# Fitting a minibinder to a Chloroflexota replication protein

A tryptophan, with its broad double ring, stands out at this site on a replication protein from Chloroflexota. Around it lie helices and loops, and against them sits a 67-residue minibinder.

The target sequence: MTQIIKTFTPGKEREQLSKAIVITIRNFMRQTEPDADTVDMVAFIILALREISDGIDQSVAAWEKRGYWVKADKYRLEWQWTGEFSSKLGLAFDALEWKTISTLLIEIMHRFGNLKVSDRHRMGKPWMGANLQYQKQRK

The starting binder: QEERKKLKELRKEYKKAEKKYNKKLDEYEKEDEGDDYILYELLAFGTERIALLMEIKELEKKIEEEE

The predicted pose of the binder on its target:
């Protein structure tokens, strides 16, 4: 039997995506000079924030269907910035507005300030191929 | 003409950003762990440095294409 990879719970998936974003920003700032990875890094952050936001929307809908309105509202308020920042970063990326991109990346890091990610993590390069994926989704 | 003037200004900005980043990196490496403020500044200066390099690279390509 080959290894069967179980899907993460919504909360676990969100935690992994958040860590990958932090790792990607750390790699972005440490570059000696920009290359094709630089573009992939920004594209990855856009897509990862969008995926977090979509996951939040799904969780909120499930809780509202069960009548947990207070919990749903609290959760939405905690995470709604992810969709907003994905949109803003996408616009800046499409326009090649690199100073705006840097400001947004710094603000994203501030939002994840409580997240502990070791410098010796083993996530590799989560951003690989992200620009191609991003451009396909834009059509 | 004006693009070469802007390129010179961006290169001057980059030189300042590079100095800020390198100074903060040296401070970060000398500190014992746990000072989140120094790490936050290092990240800010580093992302600003890369952004300027990207702007320089794009302007250099634009100038090259016009020749």
């Amino acid at each position: 039997m080959t290894q069967i990879i179980k899907t993460f719970t919504p909360g676990k998936e969100r935690e992994q995506l958040s860590k990958a974003i932090v790792i990607t920003i750390r790699n972005f700032m440490r570059q000696t000079e920009p290359d094709a990875d630089t573009v992939d890094m920004v594209a990855f952050i856009i897509l990862a924030l969008r995926e977090i936001s979509d996951g939040i929307d799904q969780s909120v809908a499930a809780w509202e269907k069960r009548g947990y309105w207070v919990k749903a509202d609290k959760y939405r308020l905690e995470w709604q910035w992810t969709g907003e920042f994905s949109s803003k970063l996408g616009l800046a990326f499409d326009a090649l507005e690199w100073k705006t991109i840097s400001t947004l990346l710094i603000e994203i890091m501030h939002r994840f300030g409580n997240l502990k990610v070791s410098d010796r993590h083993r996530m590799g390069k989560p951003w690989m191929g992200a620009n191609l994926q991003y451009q396909k989704q834009r059509k | 003409q004006e693009e070469r003037k802007k390129l010179k200004e961006l290169r001057k900005e980059y030189k300042k950003a590079e100095k800020k980043y390198n100074k903060k990196l040296d401070e970060y490496e000398k500190e014992d762990e746990g000072d989140d403020y120094i790490l936050y500044e290092l990240l800010a200066f580093g992302t600003e440095r890369i952004a300027l390099l990207m702007e320089i690279k794009e302007l250099e390509k634009k100038i090259e294409e016009e020749e």

All structures and outcomes here are computed predictions, not measurements. Each trial mutates the parent, the best design so far. Mutated residues belong to the binder and, unless noted, sit in its second helix; the residues they contact belong to the target.

## Tyr40Arg and Ala51Glu

Do Tyr40Arg and Ala51Glu improve binding? Tyr40 grazes His110, and Ala51 rests on Trp98.

No, predicted binding is far worse. No reliable complex emerges, so there are no new contacts to read. A charged glutamate may fit poorly where a methyl group met the tryptophan, though either mutation could be responsible.

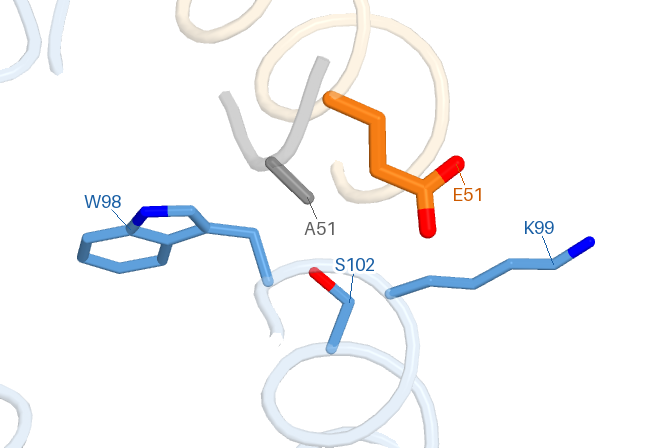
Ala51Glu near Trp98, Lys99 and Ser102, with the old side chain gray, the new one orange and target residues blue. Dashes in these pictures mark polar contacts in a single prediction; the text goes by what most predictions agree on, which may be fewer bonds.

## Tyr40Phe and Leu53Ala

Are Tyr40Phe and Leu53Ala tolerated without loss of affinity? Tyr40 has only its light touch on His110, while Leu53 lies against Pro34.

Yes, and predicted affinity even improves, making this the new parent. Phe40 settles against His110, and Ala53 still reaches Pro34. Dropping the hydroxyl may let the ring sit closer, but the two mutations share the credit.

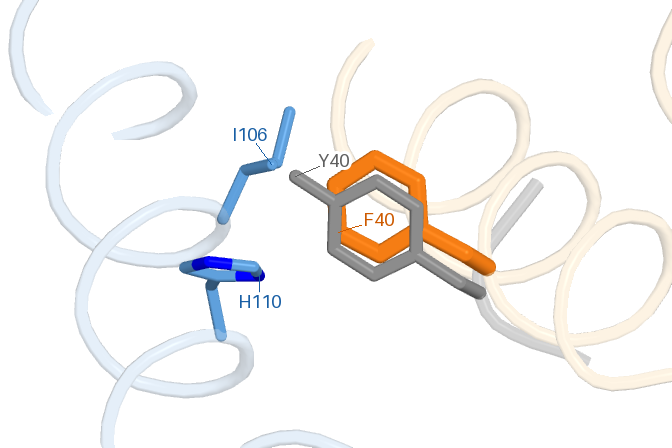
Tyr40Phe beside the target's Ile106 and His110.

## Leu43Lys and Arg49Gln

Are Leu43Lys and Arg49Gln an upgrade? Leu43 contacts Met29 and Met109, and Arg49 hydrogen-bonds to the backbone of Met29, Gln31 and Thr32.

No, they are a large predicted downgrade, with no dependable binding pose. Lysine would bring charge between two greasy methionines, and glutamine lacks arginine's reach and array of hydrogen-bond donors. Either could be costly.

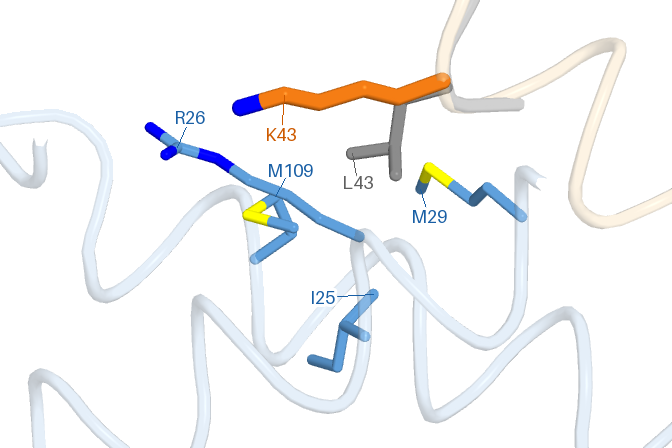
Leu43Lys among the target's Ile25, Arg26, Met29 and Met109.

## Leu42Val, Ala44Ser and Glu58Gln

True or false: Leu42Val, Ala44Ser and Glu58Gln boost affinity. Leu42 leans on Met29 and Ala44 on Ile106, while Glu58 skims Leu96 and Trp98.

False; computed affinity stays about level, and the parent stands. Val42 keeps Met29, and Gln58 meets Leu96 and hydrogen-bonds to Trp98. But Ser44 loosens from Ile106, the binder's Tyr21 loses Met29, and its Thr47 loses Leu105 and Ile106. Gains and losses may cancel.

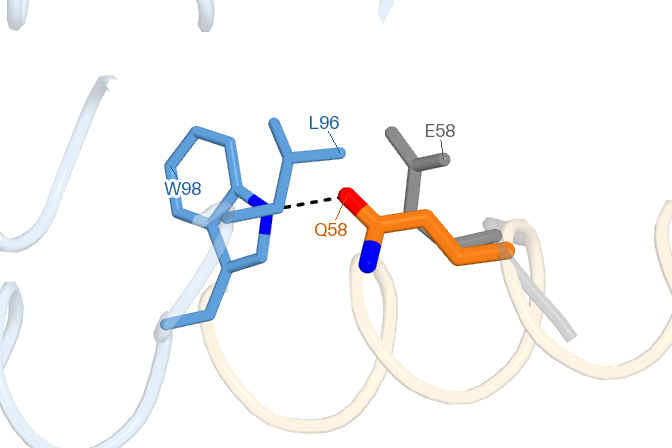
Glu58Gln next to the target's Leu96 and Trp98.

## Leu43Gln and Glu55Lys

Do Leu43Gln and Glu55Lys strengthen binding? Leu43 sits against Met29 and Met109, and Glu55 against Trp98 and Lys99.

No, modelled binding is worse. Gln43 still touches both methionines, but its polar amide is probably a poorer match. Lys55 keeps Trp98 and loses Lys99, plausibly through repulsion between like charges. The binder's Tyr21 also slips off Met29.

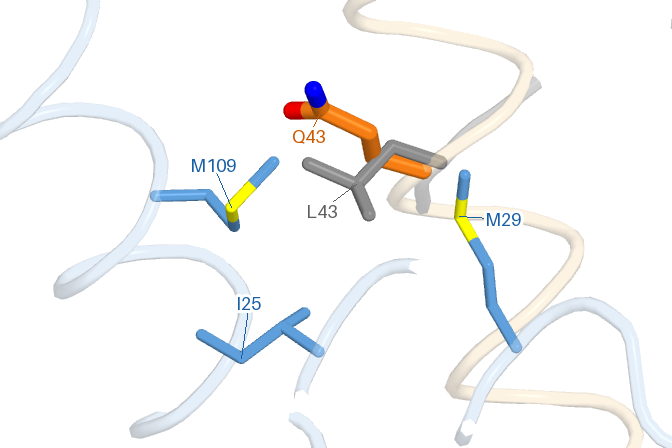
Leu43Gln with the target's Ile25, Met29 and Met109.

## Glu13Lys, Arg49Ile and Ala51Tyr

Can the binder take Glu13Lys, Arg49Ile and Ala51Tyr without losing affinity? Glu13, in the first helix, forms a salt bridge with Lys99. Arg49 holds the backbone of Met29, Gln31 and Thr32, and Ala51 faces Trp98.

No, predicted affinity falls sharply, and the complex cannot be placed with confidence. All three are suspects: one reverses a paired charge, one removes hydrogen-bond donors, and one adds a large ring beside the tryptophan.

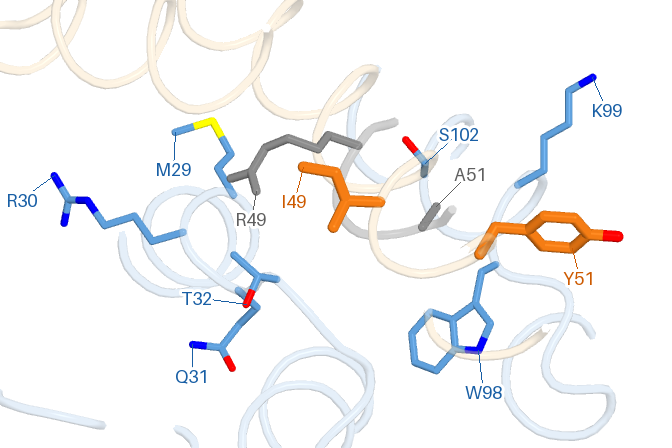
Arg49Ile and Ala51Tyr, with target residues including Met29, Gln31, Thr32 and Trp98.

## Thr47Val and Glu58Ile

Do Thr47Val and Glu58Ile make an upgrade on the parent? Thr47 nestles among Phe28, Ser102, Leu105 and Ile106, while Glu58 brushes Leu96 and Trp98.

Yes, this is a predicted upgrade, and both mutations carry forward. Each new residue keeps the same partners, and the binder's Glu55 gains a hydrogen bond to the Lys99 backbone. Valine keeps threonine's shape but trades its hydroxyl for a methyl, which likely suits this mostly nonpolar pocket. Ile58 may contribute too.

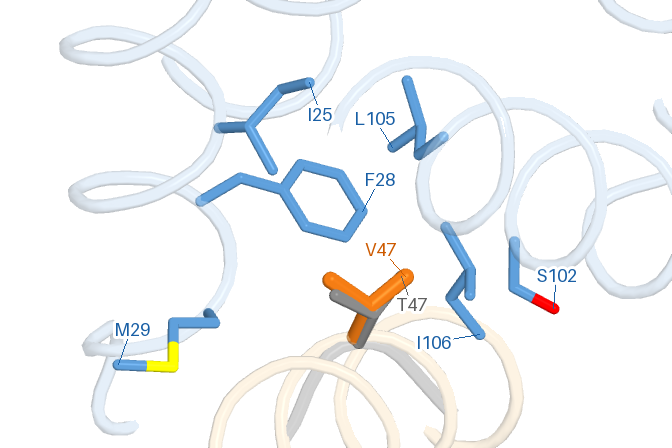
Thr47Val amid the target's Phe28, Ser102, Leu105 and Ile106.

## Val47Ser and Glu55Gln

True or false: Val47Ser and Glu55Gln raise affinity. Val47 fills that same pocket, and Glu55 lies along Trp98 and Lys99, bonding to the lysine's backbone.

False; predicted affinity drops a long way. Ser47 retains only Phe28, and Gln55 hardly reaches either partner. The binder's Glu13 loses its salt bridge, and its Glu48 gives up Ile106 while gaining a backbone hydrogen bond with Ser102. Serine is probably too small and polar here, and losing the charge at 55 may add to the cost.

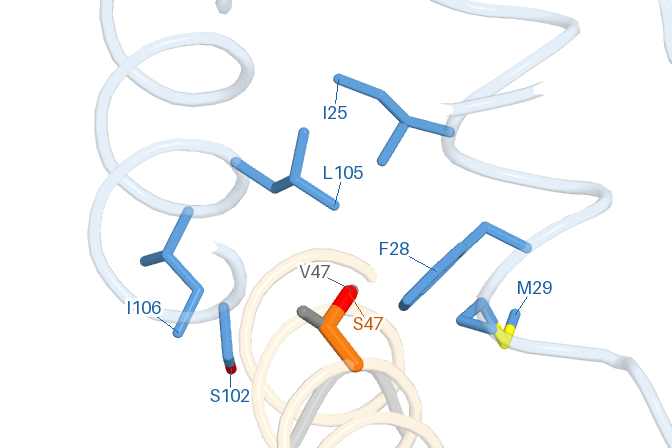
Val47Ser with the target's Phe28, Ser102, Leu105 and Ile106.

## Gly34Lys, Leu43Ile and Ala51Gly

Do Gly34Lys, Leu43Ile and Ala51Gly improve binding? Gly34, in a loop, has no lasting target contact. Leu43 now meets Ile25 and Met109, and Ala51 rests on Trp98.

Yes, predicted binding improves, and all three join the parent. Lys34 makes no steady contact either, Ile43 touches Met29 and Met109, and Gly51 just grazes Trp98 and Ser102. The binder's Val47 gains a backbone hydrogen bond with Ser102, although its Glu48 loses Ile106. Removing the methyl at 51 may let the helix draw closer, but no mutation's effect is isolated.

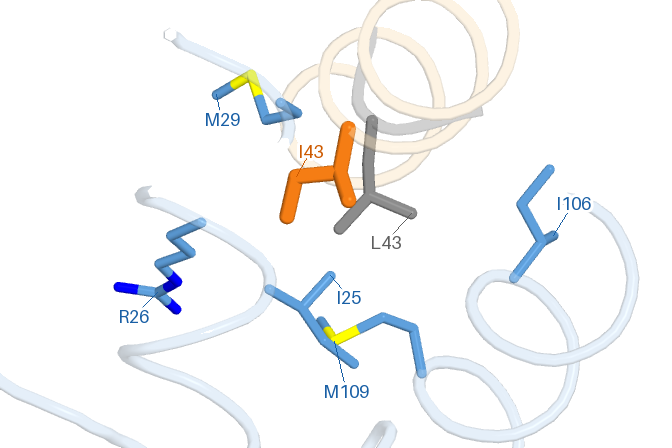
Leu43Ile near the target's Ile25, Met29 and Met109.

## Tyr21Phe and Asp32Gly

Are Tyr21Phe and Asp32Gly tolerated? Tyr21, in the first helix, lies against Met29, and Asp32 sits in a loop with no regular target partner.

Yes, with computed affinity essentially unchanged, so the parent stays. Phe21 keeps Met29, and Gly32 picks up no lasting contact. The tyrosine's hydroxyl appears dispensable.

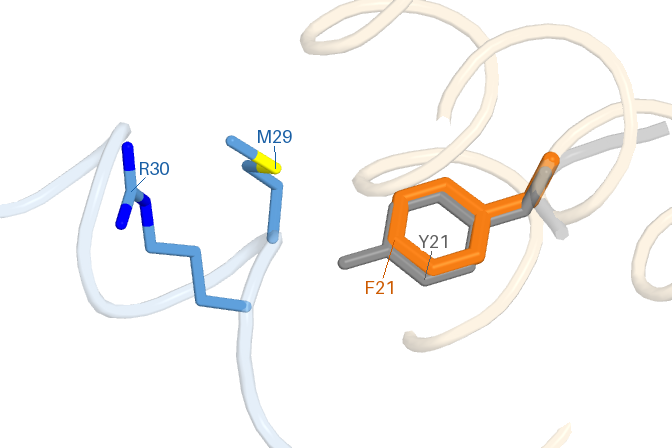
Tyr21Phe beside the target's Met29 and Arg30.

## Asp36Pro and Lys57Leu

Are Asp36Pro and Lys57Leu a step up? Asp36 forms a salt bridge with Lys116, and Lys57 hydrogen-bonds to the Pro34 backbone.

No, the prediction is a sideways move, and neither is kept. Pro36 has no steady partner, while Leu57 rests against Pro34. Nonpolar contact may make up for the lost bonds, or those bonds may be worth little at the edge of the interface.

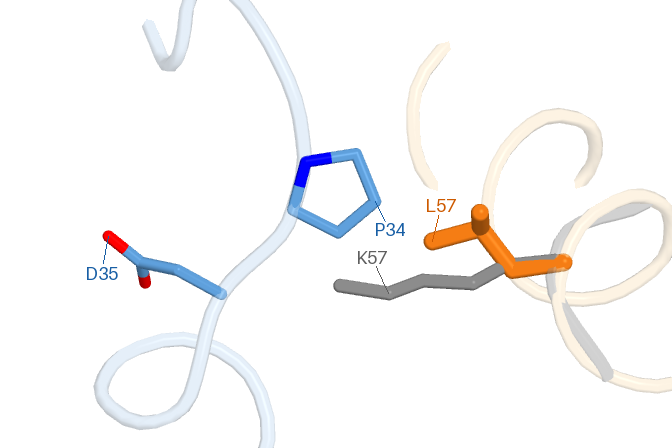
Lys57Leu by the target's Pro34 and Asp35.

## Asp36Leu and Ile50Met

True or false: Asp36Leu and Ile50Met increase affinity. Asp36 pairs with Lys116, and Ile50 contacts Phe28, Met29 and Gln31.

False; modelled affinity holds about level, leaving the parent in place. Leu36 loses the salt bridge. Met50 keeps Phe28 and Gln31 but trades Met29 for Glu33 and Pro34, and the binder's Lys57 gains packing against Pro34. Flexible methionine seems to adapt to this loop, and the salt bridge again looks expendable.

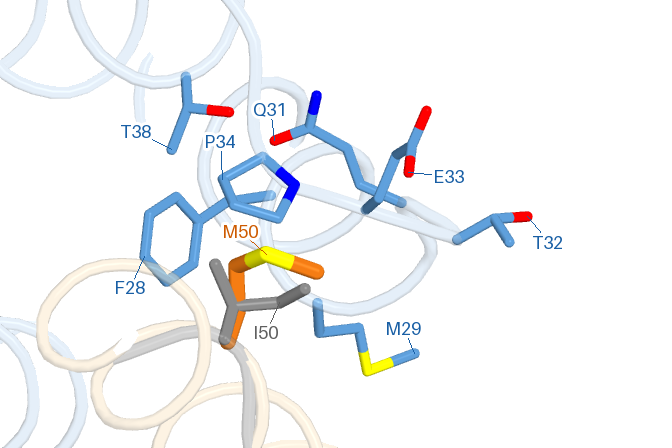
Ile50Met along the target's Phe28, Met29, Gln31, Glu33 and Pro34.

## Tyr21Arg and Ile50Phe

Do Tyr21Arg and Ile50Phe help binding? Tyr21, from the first helix, and Ile50 both touch Met29, and Ile50 also meets Phe28 and Gln31.

No, predicted binding is much worse. Arg21 only skims Met29 and Arg30, where like charges may repel. Phe50 leaves Met29 and spreads over Phe28, Gln31, Glu33, Pro34 and Thr38. Its rigid ring may crowd a space that methionine can adapt to, though the weakened hold on Met29 could also explain the loss.

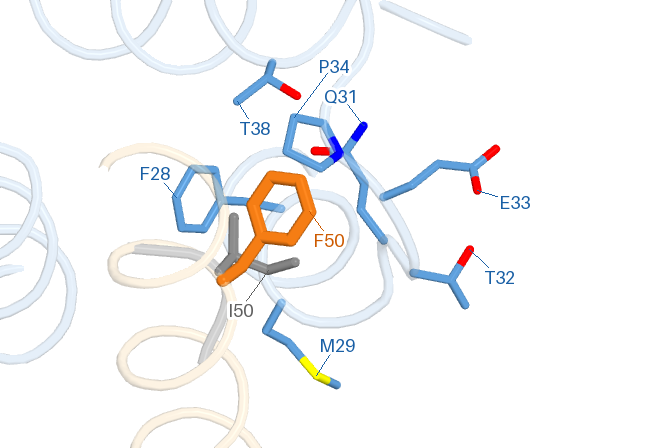
Ile50Phe with the target's Phe28, Met29, Gln31, Glu33, Pro34 and Thr38.

## Ala44Asn and Met54Phe

Does affinity hold up under Ala44Asn and Met54Phe? Ala44 sits against Ile106, and Met54 spans Pro34 and Trp98.

No, much of the predicted affinity is lost. Asn44 keeps Ile106, and Phe54 adds Thr38 and Val39. Elsewhere in the binder, Tyr21 gains a hydrogen bond to the Met29 backbone, but Phe40 loses Met109 and Arg49 loses its bond to Thr32. The bulkier side chains may nudge the helix out of place; the contacts alone do not explain so large a drop.

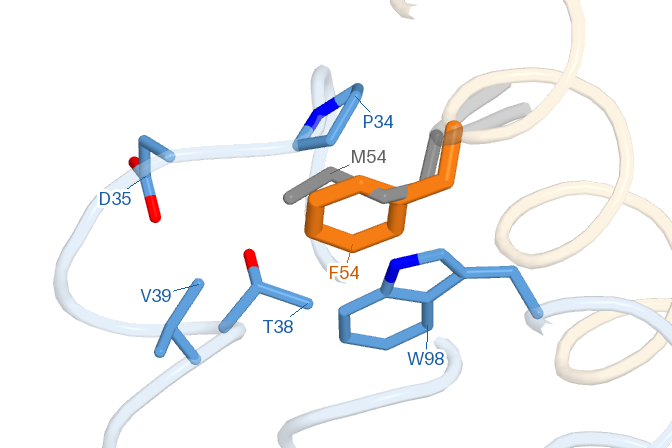
Met54Phe among the target's Pro34, Thr38, Val39 and Trp98.

## Ile43Phe and Gly51Asn

Are Ile43Phe and Gly51Asn an upgrade? Ile43 contacts Met29 and Met109, while Gly51 lightly touches Trp98 and Ser102.

No, they are a steep predicted downgrade, with no convincing complex. Phenylalanine may be too bulky at 43. Asparagine, like glutamate and tyrosine before it, may not fit at 51, although each of those came with other mutations.

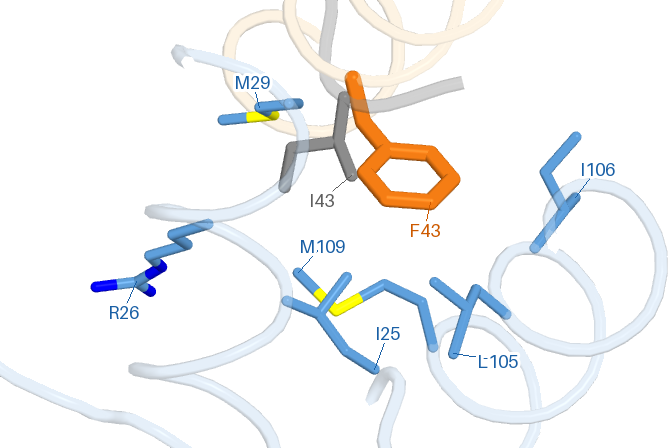
Ile43Phe near the target's Ile25, Met29, Ile106 and Met109.

## Tyr21Phe and Arg49Asn

True or false: Tyr21Phe and Arg49Asn boost affinity. Tyr21, in the first helix, leans on Met29, and Arg49 bonds to the backbone of Met29, Gln31 and Thr32.

False; computed affinity goes down. Phe21 now only brushes Met29, and Asn49 has no consistent contact. Since Tyr21Phe was tolerated earlier, the likelier cause is that asparagine is too short to replace arginine's hydrogen bonds.

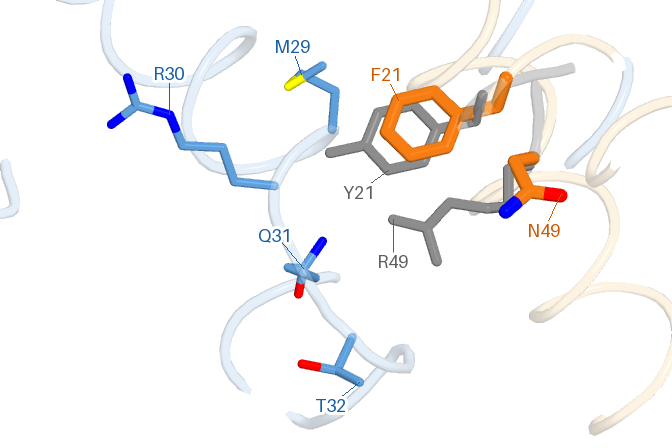
Arg49Asn and Tyr21Phe beside the target's Met29, Arg30, Gln31 and Thr32.

## What this target wants

The best design carries Gly34Lys, Tyr40Phe, Leu43Ile, Thr47Val, Ala51Gly, Leu53Ala and Glu58Ile. It has a confidently modelled interface and is predicted to bind far better than the start.

Its sequence: QEERKKLKELRKEYKKAEKKYNKKLDEYEKEDEKDDYILFELIAFGVERIGLAMEIKILEKKIEEEE

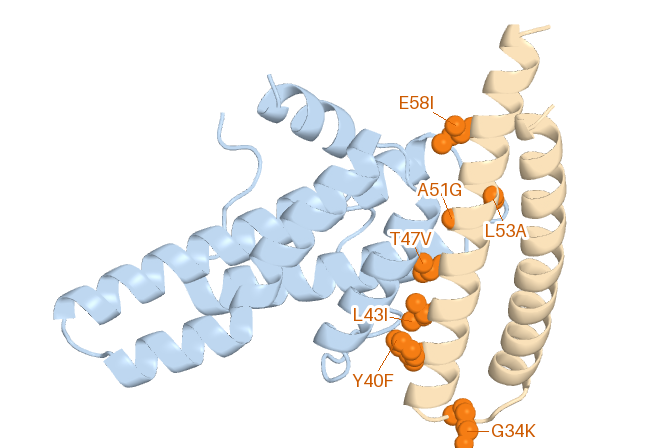
The whole final complex, with the target pale blue, the binder pale orange and side chains that differ from the start as orange spheres.

The predictions favor a closely fitting, mostly nonpolar face on the binder's second helix. That means phenylalanine at 40 against His110 and Met109, isoleucine or leucine at 43 between the methionines, and valine at 47 in the pocket by Phe28. Isoleucine or methionine suits 50, and methionine suits 54. Small residues fit at 44, facing Ile106, and especially at 51, where only glycine and alanine fare well beside Trp98.

Around this core, the models favor the binder's Arg49 for gripping the target backbone, Glu13 and Glu55 beside Lys99, and an aromatic ring at 21 against Met29. Binder positions 32, 36, 42, 57 and 58 look more forgiving.

Because mutations came in groups, the cautions are inferences: avoid polar side chains at 43, serine at 47, anything larger than alanine at 51, shorter replacements for Arg49, and positive charge facing Lys99. Be wary of phenylalanine at 43, 50 and 54, since touching more of the target does not guarantee better predicted binding.